# Shaping a nanobody against a bacterial lysozyme inhibitor domain

The starting design is a 126-residue nanobody that sits with all three binding loops, CDR1 to CDR3, against a C-type lysozyme inhibitor domain-containing protein from Rhodobacterales. The structures here are modelled, so every effect on binding is a prediction rather than a measurement.

Target sequence, possibly one domain of the protein: MQKTLTLTLTLATLISTATVAVADRAMVSDHGVVYSETAFDSGSRLVRANETITLTDRCTAKIDGKGNGSWRWNAGGTEVTVGTYAVRFDDVPLISMMACAS

Starting nanobody: QVQLVESGGGLVQAGGSLRLSCAASGRTFLINSMGWFRQAPGKEREIVGAISFPLGKTYYADSVRGRVTISRDYAQNTVYLQMNSLKPEDTAVYYCAASPSGRIKYFLNEARILYWGQGTQVTVSS

Computed backbone of the complex, before any changes:
Amino acid sequence: MQKTLTLTLTLATLISTATVAVADRAMVSDHGVVYSETAFDSGSRLVRANETITLTDRCTAKIDGKGNGSWRWNAGGTEVTVGTYAVRFDDVPLISMMACAS
Amino acid sequence: QVQLVESGGGLVQAGGSLRLSCAASGRTFLINSMGWFRQAPGKEREIVGAISFPLGKTYYADSVRGRVTISRDYAQNTVYLQMNSLKPEDTAVYYCAASPSGRIKYFLNEARILYWGQGTQVTVSS
Repeated sequence: MQKTLTLTLTLATLISTATVAVADRAMVSDHGVVYSETAFDSGSRLVRANETITLTDRCTAKIDGKGNGSWRWNAGGTEVTVGTYAVRFDDVPLISMMACAS
Repeated sequence: QVQLVESGGGLVQAGGSLRLSCAASGRTFLINSMGWFRQAPGKEREIVGAISFPLGKTYYADSVRGRVTISRDYAQNTVYLQMNSLKPEDTAVYYCAASPSGRIKYFLNEARILYWGQGTQVTVSS
């Protein structure tokens, strides 16, 4: 009875392995807190257990549960500000940087 | 996810000049710094110089300072190494390298380099 499933319809199984969400790098705050950074075309996302930060190439920031703000960079690093909350990094995010310099 | 291809190597007389090119392709938004390393026969690979994309800063090793310049061509996703006043001791395989970090200090650590080119030979004859 069984013998036809060997048809090359196996293409579907190959797709299922491509969905592993792997960060592009680790991004460490000035206080040593490690975020997983994943870049996308218009921004970058920084994730840790209790916090997700979304940065855009329009210099906007969002921190889930804290609201919206902005981010800027200079030779001293990157600062993300939402209200009175701020996070600083020694490095720059994986985003085109010309418009967001300070 | 990022490929780097060097070109422009070759044979040149001492005192001459050469321009190396490194073309980046793929997900190039993952790169915030690029630079050049070299490896002479029987020696360990060493930094030649680097450029930070967001900070615009450059670094040059003491052995080449004043004789090389790193520049970018955004239209072609290409970084150049202009080498002048070449000496026989500049003979080496030159490697393009790229890093997600915008900090030169992290680029200087080879272990943090994410992408390498295949290398291009530069030979400086006396």

Numbering is sequential along each chain, not by an antibody scheme. In CDR1, Arg27 and Leu30 meet target Asp24, and Phe29 rests on target Ala39. In CDR2, Pro54 and Leu55 lie against target Trp73. CDR3 supplies a largely polar set of contacts with target Arg25, Ala75, Asp90 and Asp91. Each candidate is built from the best design so far, the incumbent, and compared with it.

## CDR3 and the target's charged residues

Binder Pro100 lies against target Arg25 and hydrogen-bonds to it through the backbone, while Ser101 hydrogen-bonds to target Asp91. Where does Pro100Arg + Ser101Asn stand relative to the starting design? Far behind in predicted binding, with no reliable placement on the target. A new arginine beside Arg25 could be repelled, but either replacement may be responsible.

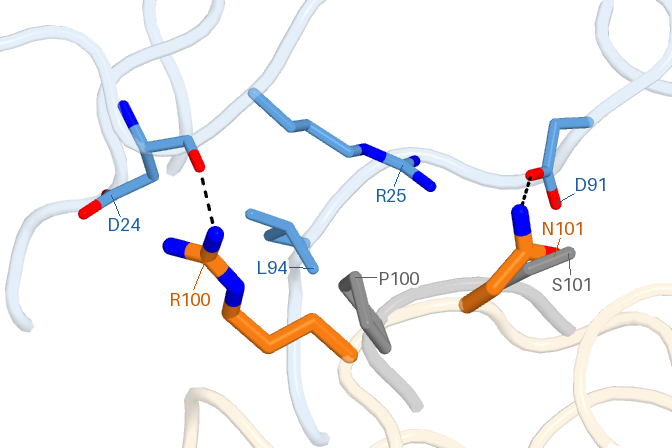
Pro100Arg + Ser101Asn, with old side chains in gray, new ones in orange, and target Asp24, Arg25, Asp91 and Leu94 in blue. The close-ups each come from a single predicted structure, whose polar contacts are dashed; the discussion ignores those that don't recur across predictions.

What does Leu30Ile + Ser101Gln do to affinity, given that the leucine touches target Asp24 and the serine bonds to target Asp91? It lowers predicted affinity sharply, and the bound arrangement becomes uncertain. Isoleucine branches closer to the backbone and glutamine reaches farther than serine, so either could spoil a close fit.

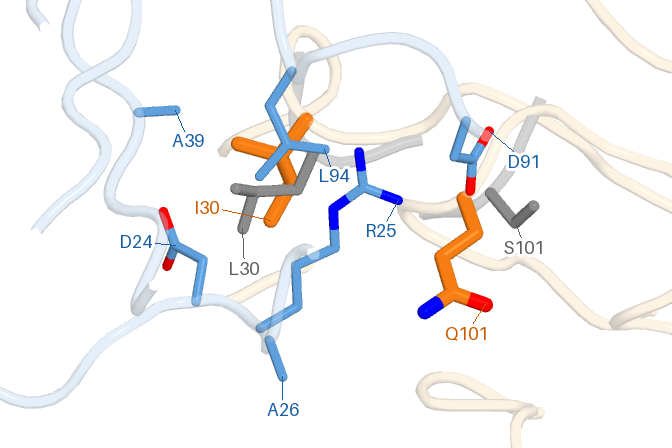
Leu30Ile + Ser101Gln among target residues including Asp24, Arg25, Ala39 and Asp91.

Pro100His changes only the proline that lies on target Arg25. In which direction does it push binding? Steeply downward in the prediction, leaving no trustworthy complex to inspect. Histidine's larger ring may fit poorly here, and it offers no negative charge to complement the arginine.

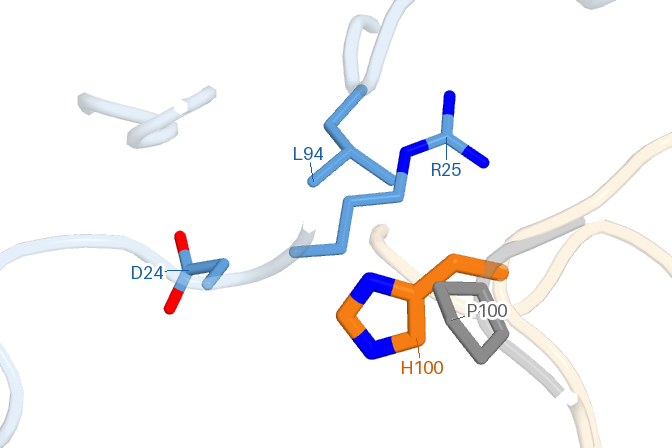
Pro100His beside target Asp24, Arg25 and Leu94.

Binder Gly102 uses its backbone to hydrogen-bond to target Asp91. How does Gly102Asp compare with the incumbent? It is predicted to trail badly, and its position on the target is unresolved. A plausible cause is the new negative charge so near target Asp90 and Asp91.

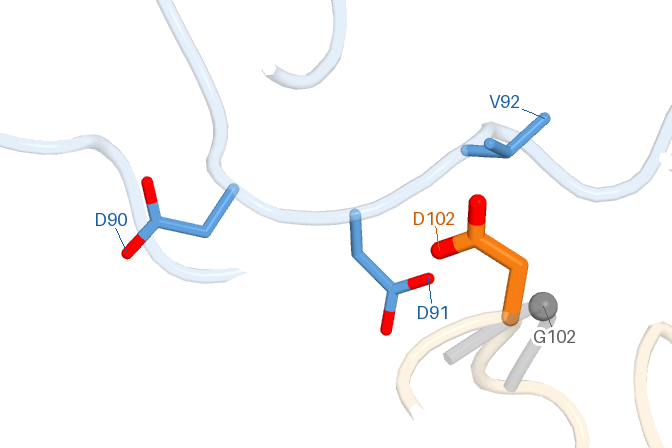
Gly102Asp with target Asp90, Asp91 and Val92.

Binder Arg103 forms a salt bridge with target Asp90, hydrogen-bonds to the target backbone at Ala75 and Asp90, and leans on Asp91. What happens to affinity with Arg103Glu? Computed affinity falls a long way, and no dependable binding mode emerges. Charge reversal probably turns attraction into repulsion, and glutamate cannot donate arginine's hydrogen bonds.

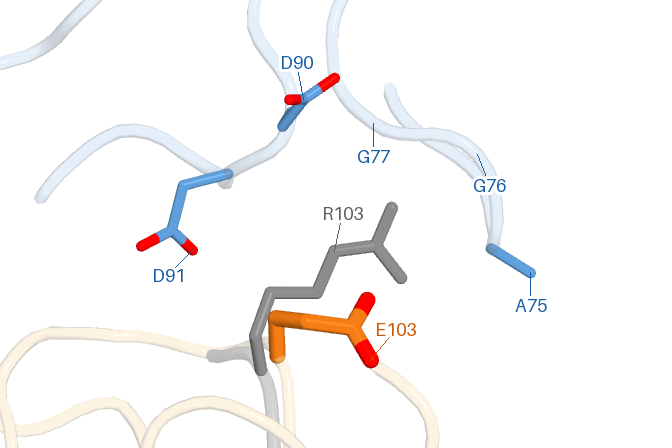
Arg103Glu near target Ala75, Gly76, Gly77, Asp90 and Asp91.

## Packing and hydrogen bonds across the loops

Binder Phe29 touches target Ala39, and Pro54 nestles against target Trp73, Val92 and Met97. Which way does Phe29Ile + Pro54Glu move binding? Strongly downward, by prediction, with no convincing docked structure. Putting a charge against that greasy patch is likely costly, though the loss of the aromatic ring may also matter.

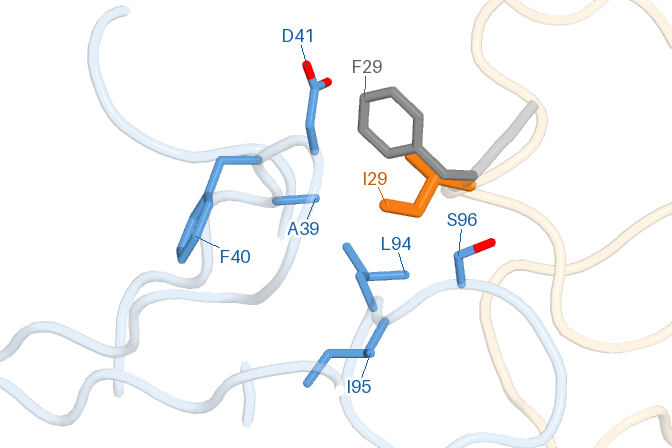
The Phe29Ile replacement with target Ala39, Phe40, Asp41, Leu94, Ile95 and Ser96.

Where does Leu30Tyr, which changes only the leucine on target Asp24, leave the design? Far behind the incumbent in modelled binding, without a well-defined complex. Together with the earlier isoleucine candidate, this suggests a site sensitive to shape, although only tyrosine is tested alone.

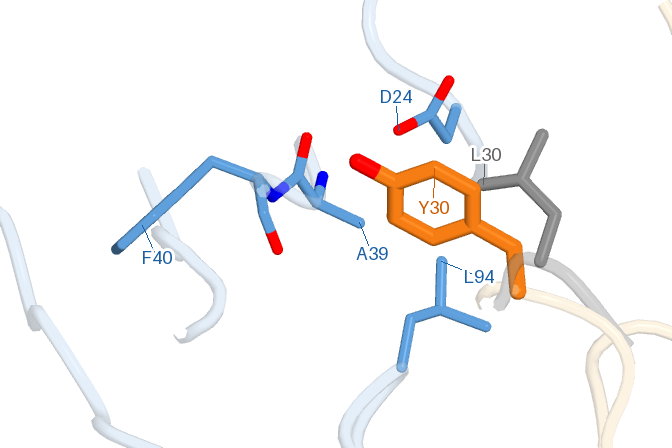
The Leu30Tyr variant laid onto the earlier design's pose, with target Asp24, Ala39, Phe40 and Leu94.

Binder Ser101 and Tyr106 hydrogen-bond to target Asp91 and Asp90, respectively. What does Ser101Gly + Tyr106Leu do to affinity? It greatly lowers the expected affinity, and the nanobody cannot be placed with confidence. Both hydroxyl groups disappear and glycine may loosen the loop, but these effects cannot be separated.

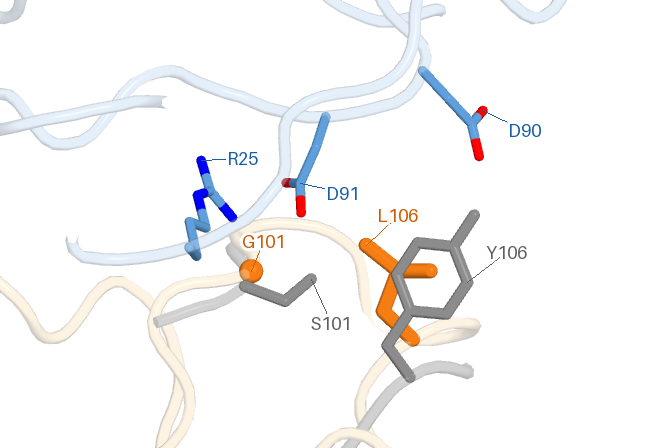
Ser101Gly + Tyr106Leu with target Arg25, Asp90 and Asp91.

## CDR2 and the surface around target Trp73 and Val92

Binder Phe53 has no lasting contact with the target. In which direction does Phe53Ile push binding? Upward in the prediction, making this candidate the incumbent. Ile53 has no lasting contact either. Elsewhere, binder framework residue Tyr74 now touches target Met98, while Arg27 loses its salt bridge to target Asp24 and Pro100 its packing on target Arg25. The nanobody may settle differently, but the contacts do not clearly explain the gain.

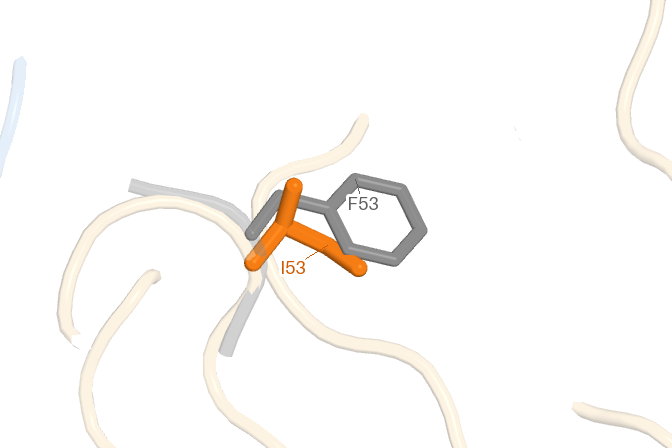
Phe53Ile, with no target residue close enough to be drawn.

In this incumbent, binder Asn32 hydrogen-bonds to the backbone of target Pro93, and Leu55 rests on target Trp73. Where does Asn32Arg + Leu55Arg stand? Far behind in computed binding, with no credible bound arrangement. Long, charged side chains probably suit this largely nonpolar surface poorly, though neither replacement is isolated.

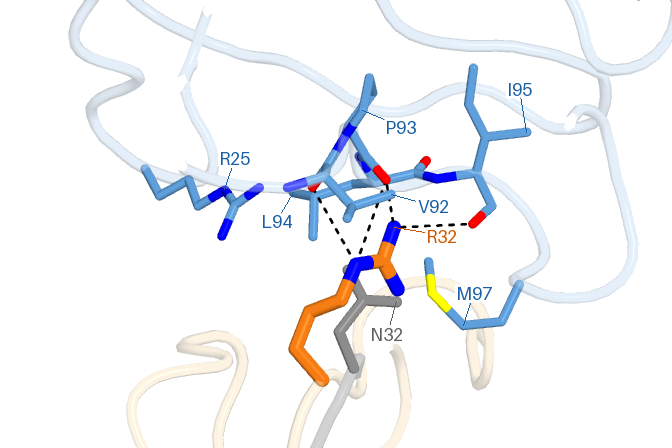
The Asn32Arg replacement with target Arg25, Val92, Pro93, Leu94, Ile95 and Met97.

Leu55Phe + Gly102Ala changes that same leucine on target Trp73, along with the glycine whose backbone bonds to target Asp91. What does it do to affinity? It raises predicted affinity, and both replacements join Ile53 in the incumbent.

Phe55 spreads across target Trp73, Asn74, Ala75 and Val92. Ala102 keeps the backbone bond and also touches Val92, whose backbone gains a hydrogen bond from binder Asn32. Fuller nonpolar packing is a likely explanation, with the credit belonging to the pair.

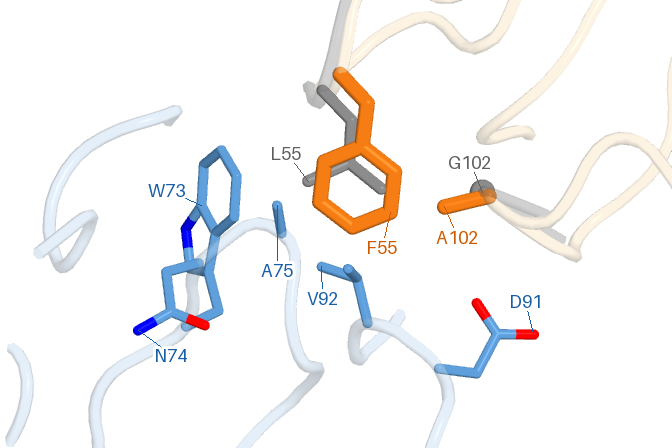
Leu55Phe + Gly102Ala against target Trp73, Asn74, Ala75, Asp91 and Val92.

By now, binder Tyr106 no longer touches the target consistently. Which way does Tyr106Phe move binding? Essentially nowhere in the prediction, so the incumbent keeps its tyrosine. Phe106 makes no regular contact either, which suggests that the hydroxyl is dispensable in this version of the design.

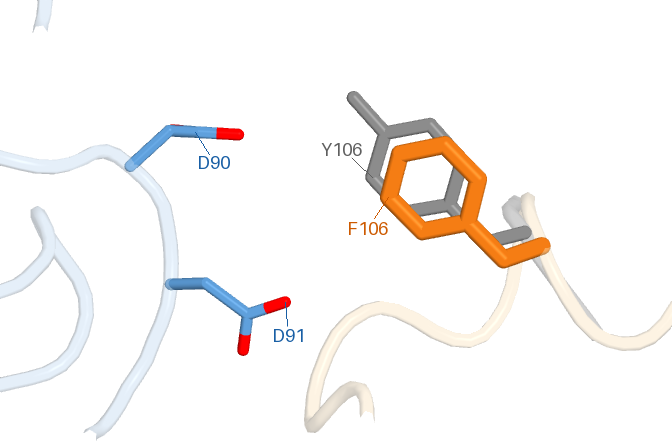
Tyr106Phe with target Asp90 and Asp91.

Pro54Tyr + Tyr106Ala replaces the proline on target Trp73 and trims that same unengaged tyrosine. How does it compare with the incumbent? It falls far behind in predicted binding. Tyr54 touches target Trp73, Met97 and Met98 and bonds to the Met97 backbone. However, binder Asn32 trades its hydrogen bonds to target Val92 and Pro93 for packing on Val92, and Ala102 loses touch with that valine. The bigger ring may displace its neighbors, or Ala106 may leave CDR3 less supported.

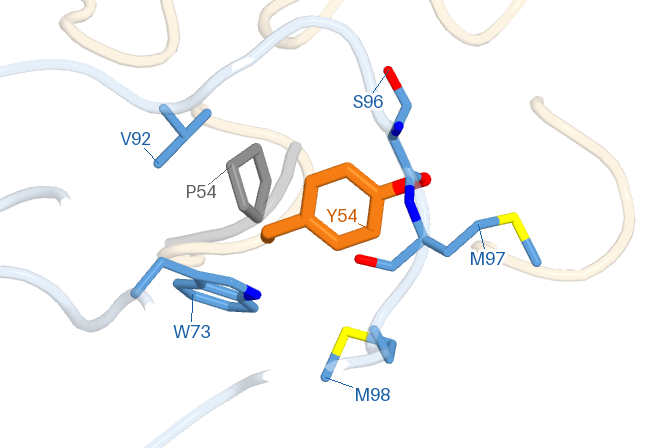
The Pro54Tyr replacement with target Trp73, Val92, Ser96, Met97 and Met98.

Binder Ala102 touches target Val92 and makes a backbone hydrogen bond to target Asp91. What does Ala102Asn do to affinity? It cuts modelled affinity severely. Asn102 keeps those contacts, adding packing on Asp91 and a bond to the Val92 backbone, but binder Arg103 loses its bond to the backbone of target Ala75. As with aspartate earlier, a polar group here seems unwelcome, perhaps because it disturbs the neighboring arginine.

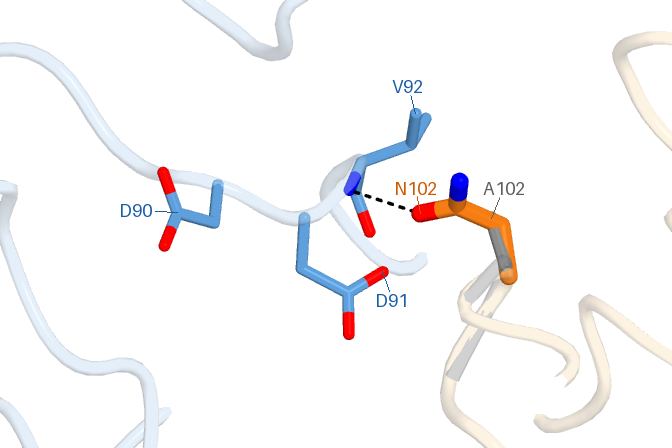
Ala102Asn beside target Asp90, Asp91 and Val92.

## The target strands at Arg25, Ala39 and Trp73

In the current incumbent, Pro100 both lies against target Arg25 and bonds to it through the backbone. In which direction does Pro100Asp push binding? Upward, by prediction, and Asp100 is carried forward. It keeps the same contacts. Elsewhere, binder Pro54 regains target Met97, while Phe29 and Tyr74 lose their contacts with target Ser96. A compact, negative side chain plausibly suits Arg25 better than histidine or arginine does, although no salt bridge is seen.

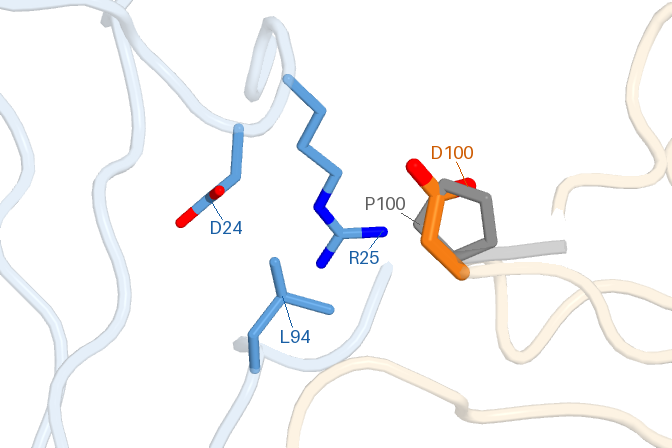
Pro100Asp beside target Asp24, Arg25 and Leu94.

Binder Arg27 now hydrogen-bonds to the backbone of target Ala39. Where does Arg27Phe stand against the incumbent? A long way behind in expected binding. Phe27 finds no stable contact with the target. Its ring cannot supply arginine's hydrogen bond, which may help to hold CDR1 in place.

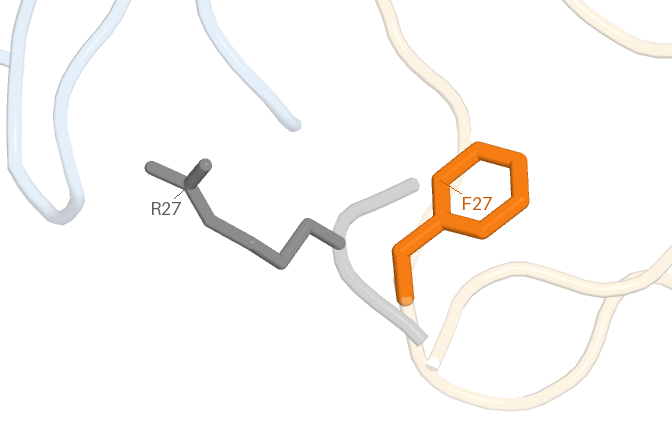
Arg27Phe, with the old binder laid onto the new pose and no target residue near enough to be drawn.

What happens to affinity with Ala102Phe, which enlarges the residue touching target Val92 and bonded to target Asp91? Predicted affinity is about unchanged, and Ala102 stays. Phe102 preserves those contacts and reaches target Trp73, while binder Tyr74 picks up target Met97. Meanwhile, Phe55 loses target Asn74 and Val92, and Asn32 exchanges its hydrogen bond to that valine for packing. Gains and losses seem to cancel, and size alone is unlikely to explain the aspartate and asparagine results.

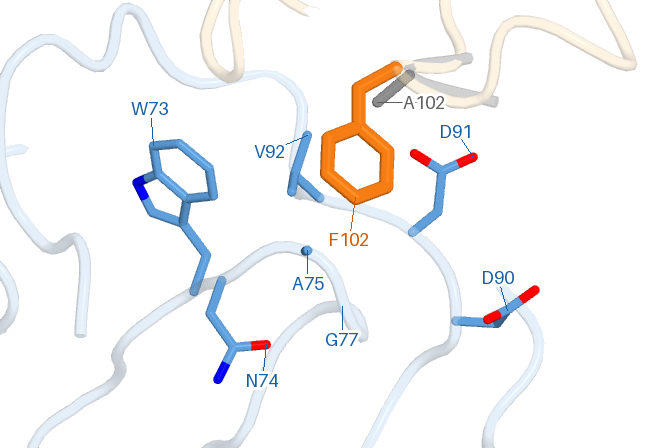
Ala102Phe among target residues including Trp73, Asn74, Ala75, Asp91 and Val92.

Binder Arg27 holds the backbone of target Ala39, and Phe55 covers target Trp73, Asn74, Ala75 and Val92. Which way does Arg27Ser + Phe55Val send binding? Sharply downward in the prediction. Ser27 makes no persistent contact, and Val55 retains only Trp73 and Ala75. Binder Phe29 also loses target Ile95, and Pro54 loses target Met97. Both new side chains probably lack the necessary reach, though their shares of the loss are unknown.

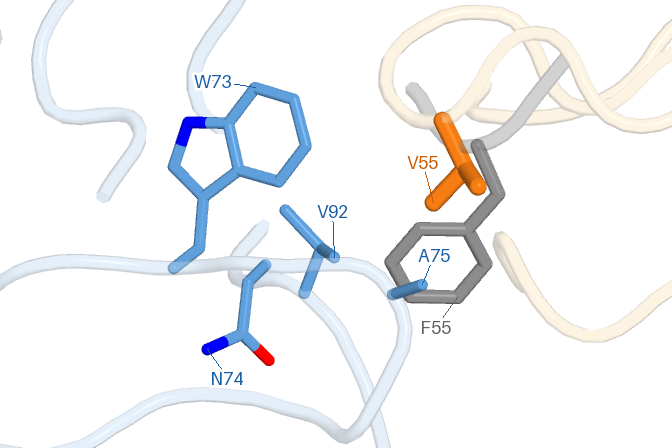
The Phe55Val replacement with target Trp73, Asn74, Ala75 and Val92.

Binder Asp100 rests on target Arg25 and makes a backbone hydrogen bond to it. Where does Asp100Tyr stand? Behind the incumbent in predicted binding, so aspartate stays. Tyr100 touches target Asp24, Arg25 and Leu94, and binder Tyr74 gains target Met97, but the backbone bond is gone. Broader packing apparently fails to repay the loss of that bond and the negative charge.

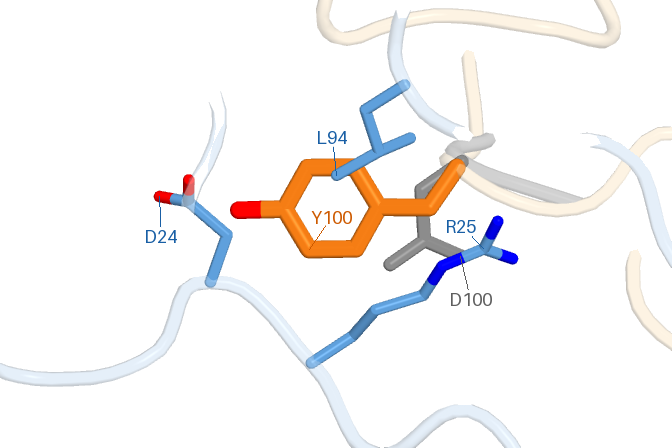
Asp100Tyr beside target Asp24, Arg25 and Leu94.

## The whole interface

The best design carries Phe53Ile + Leu55Phe + Pro100Asp + Gly102Ala. It is predicted to bind far better than the starting nanobody, and its interface is modelled with confidence.

Final nanobody: QVQLVESGGGLVQAGGSLRLSCAASGRTFLINSMGWFRQAPGKEREIVGAISIPFGKTYYADSVRGRVTISRDYAQNTVYLQMNSLKPEDTAVYYCAASDSARIKYFLNEARILYWGQGTQVTVSS

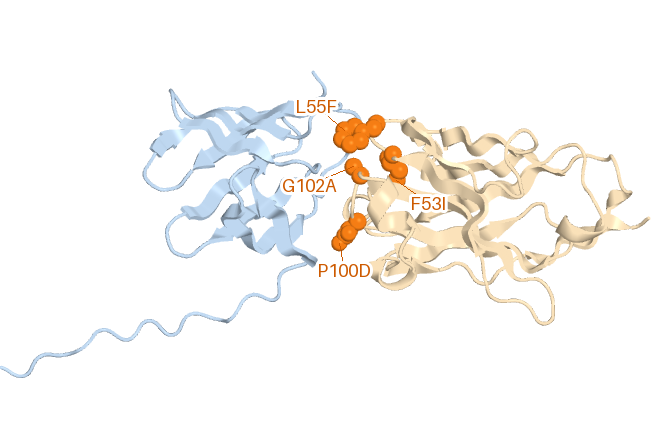
The whole final complex, with the target in pale blue, the binder in pale orange, and side chains that differ from the start as orange spheres.

In CDR3, the predictions favor complementary charges: a compact aspartate at binder position 100 beside target Arg25, and arginine at 103 to engage target Asp90 and the backbone of Ala75. Between them, Ser101 bonds to target Asp91 and looks worth keeping, although it is never replaced alone. Position 102 suits a nonpolar side chain against target Val92, with alanine doing about as well as phenylalanine.

In CDR2, they favor nonpolar packing around target Trp73, Val92 and Met97, supplied by Pro54 and Phe55, the latter introduced together with Ala102. Isoleucine is preferred to phenylalanine at 53 despite making no steady contact. In CDR1, they favor keeping Arg27 and Asn32 for hydrogen bonds to the target backbone, along with Leu30 and the ring of Phe29, which lies on target Ala39, Phe40, Asp41 and Ile95. The evidence for positions 29, 32 and 54 comes only from paired replacements.

The predictions argue against glutamate at binder position 103, aspartate or asparagine at 102, and aromatic rings at 27, 30 or 100. Less directly, they warn against charges at 54 and 55. They also discourage adding contacts at the expense of existing hydrogen bonds to or from the backbone, since several candidates make that trade and none of them comes out ahead at the position where a bulkier side chain displaces the bond.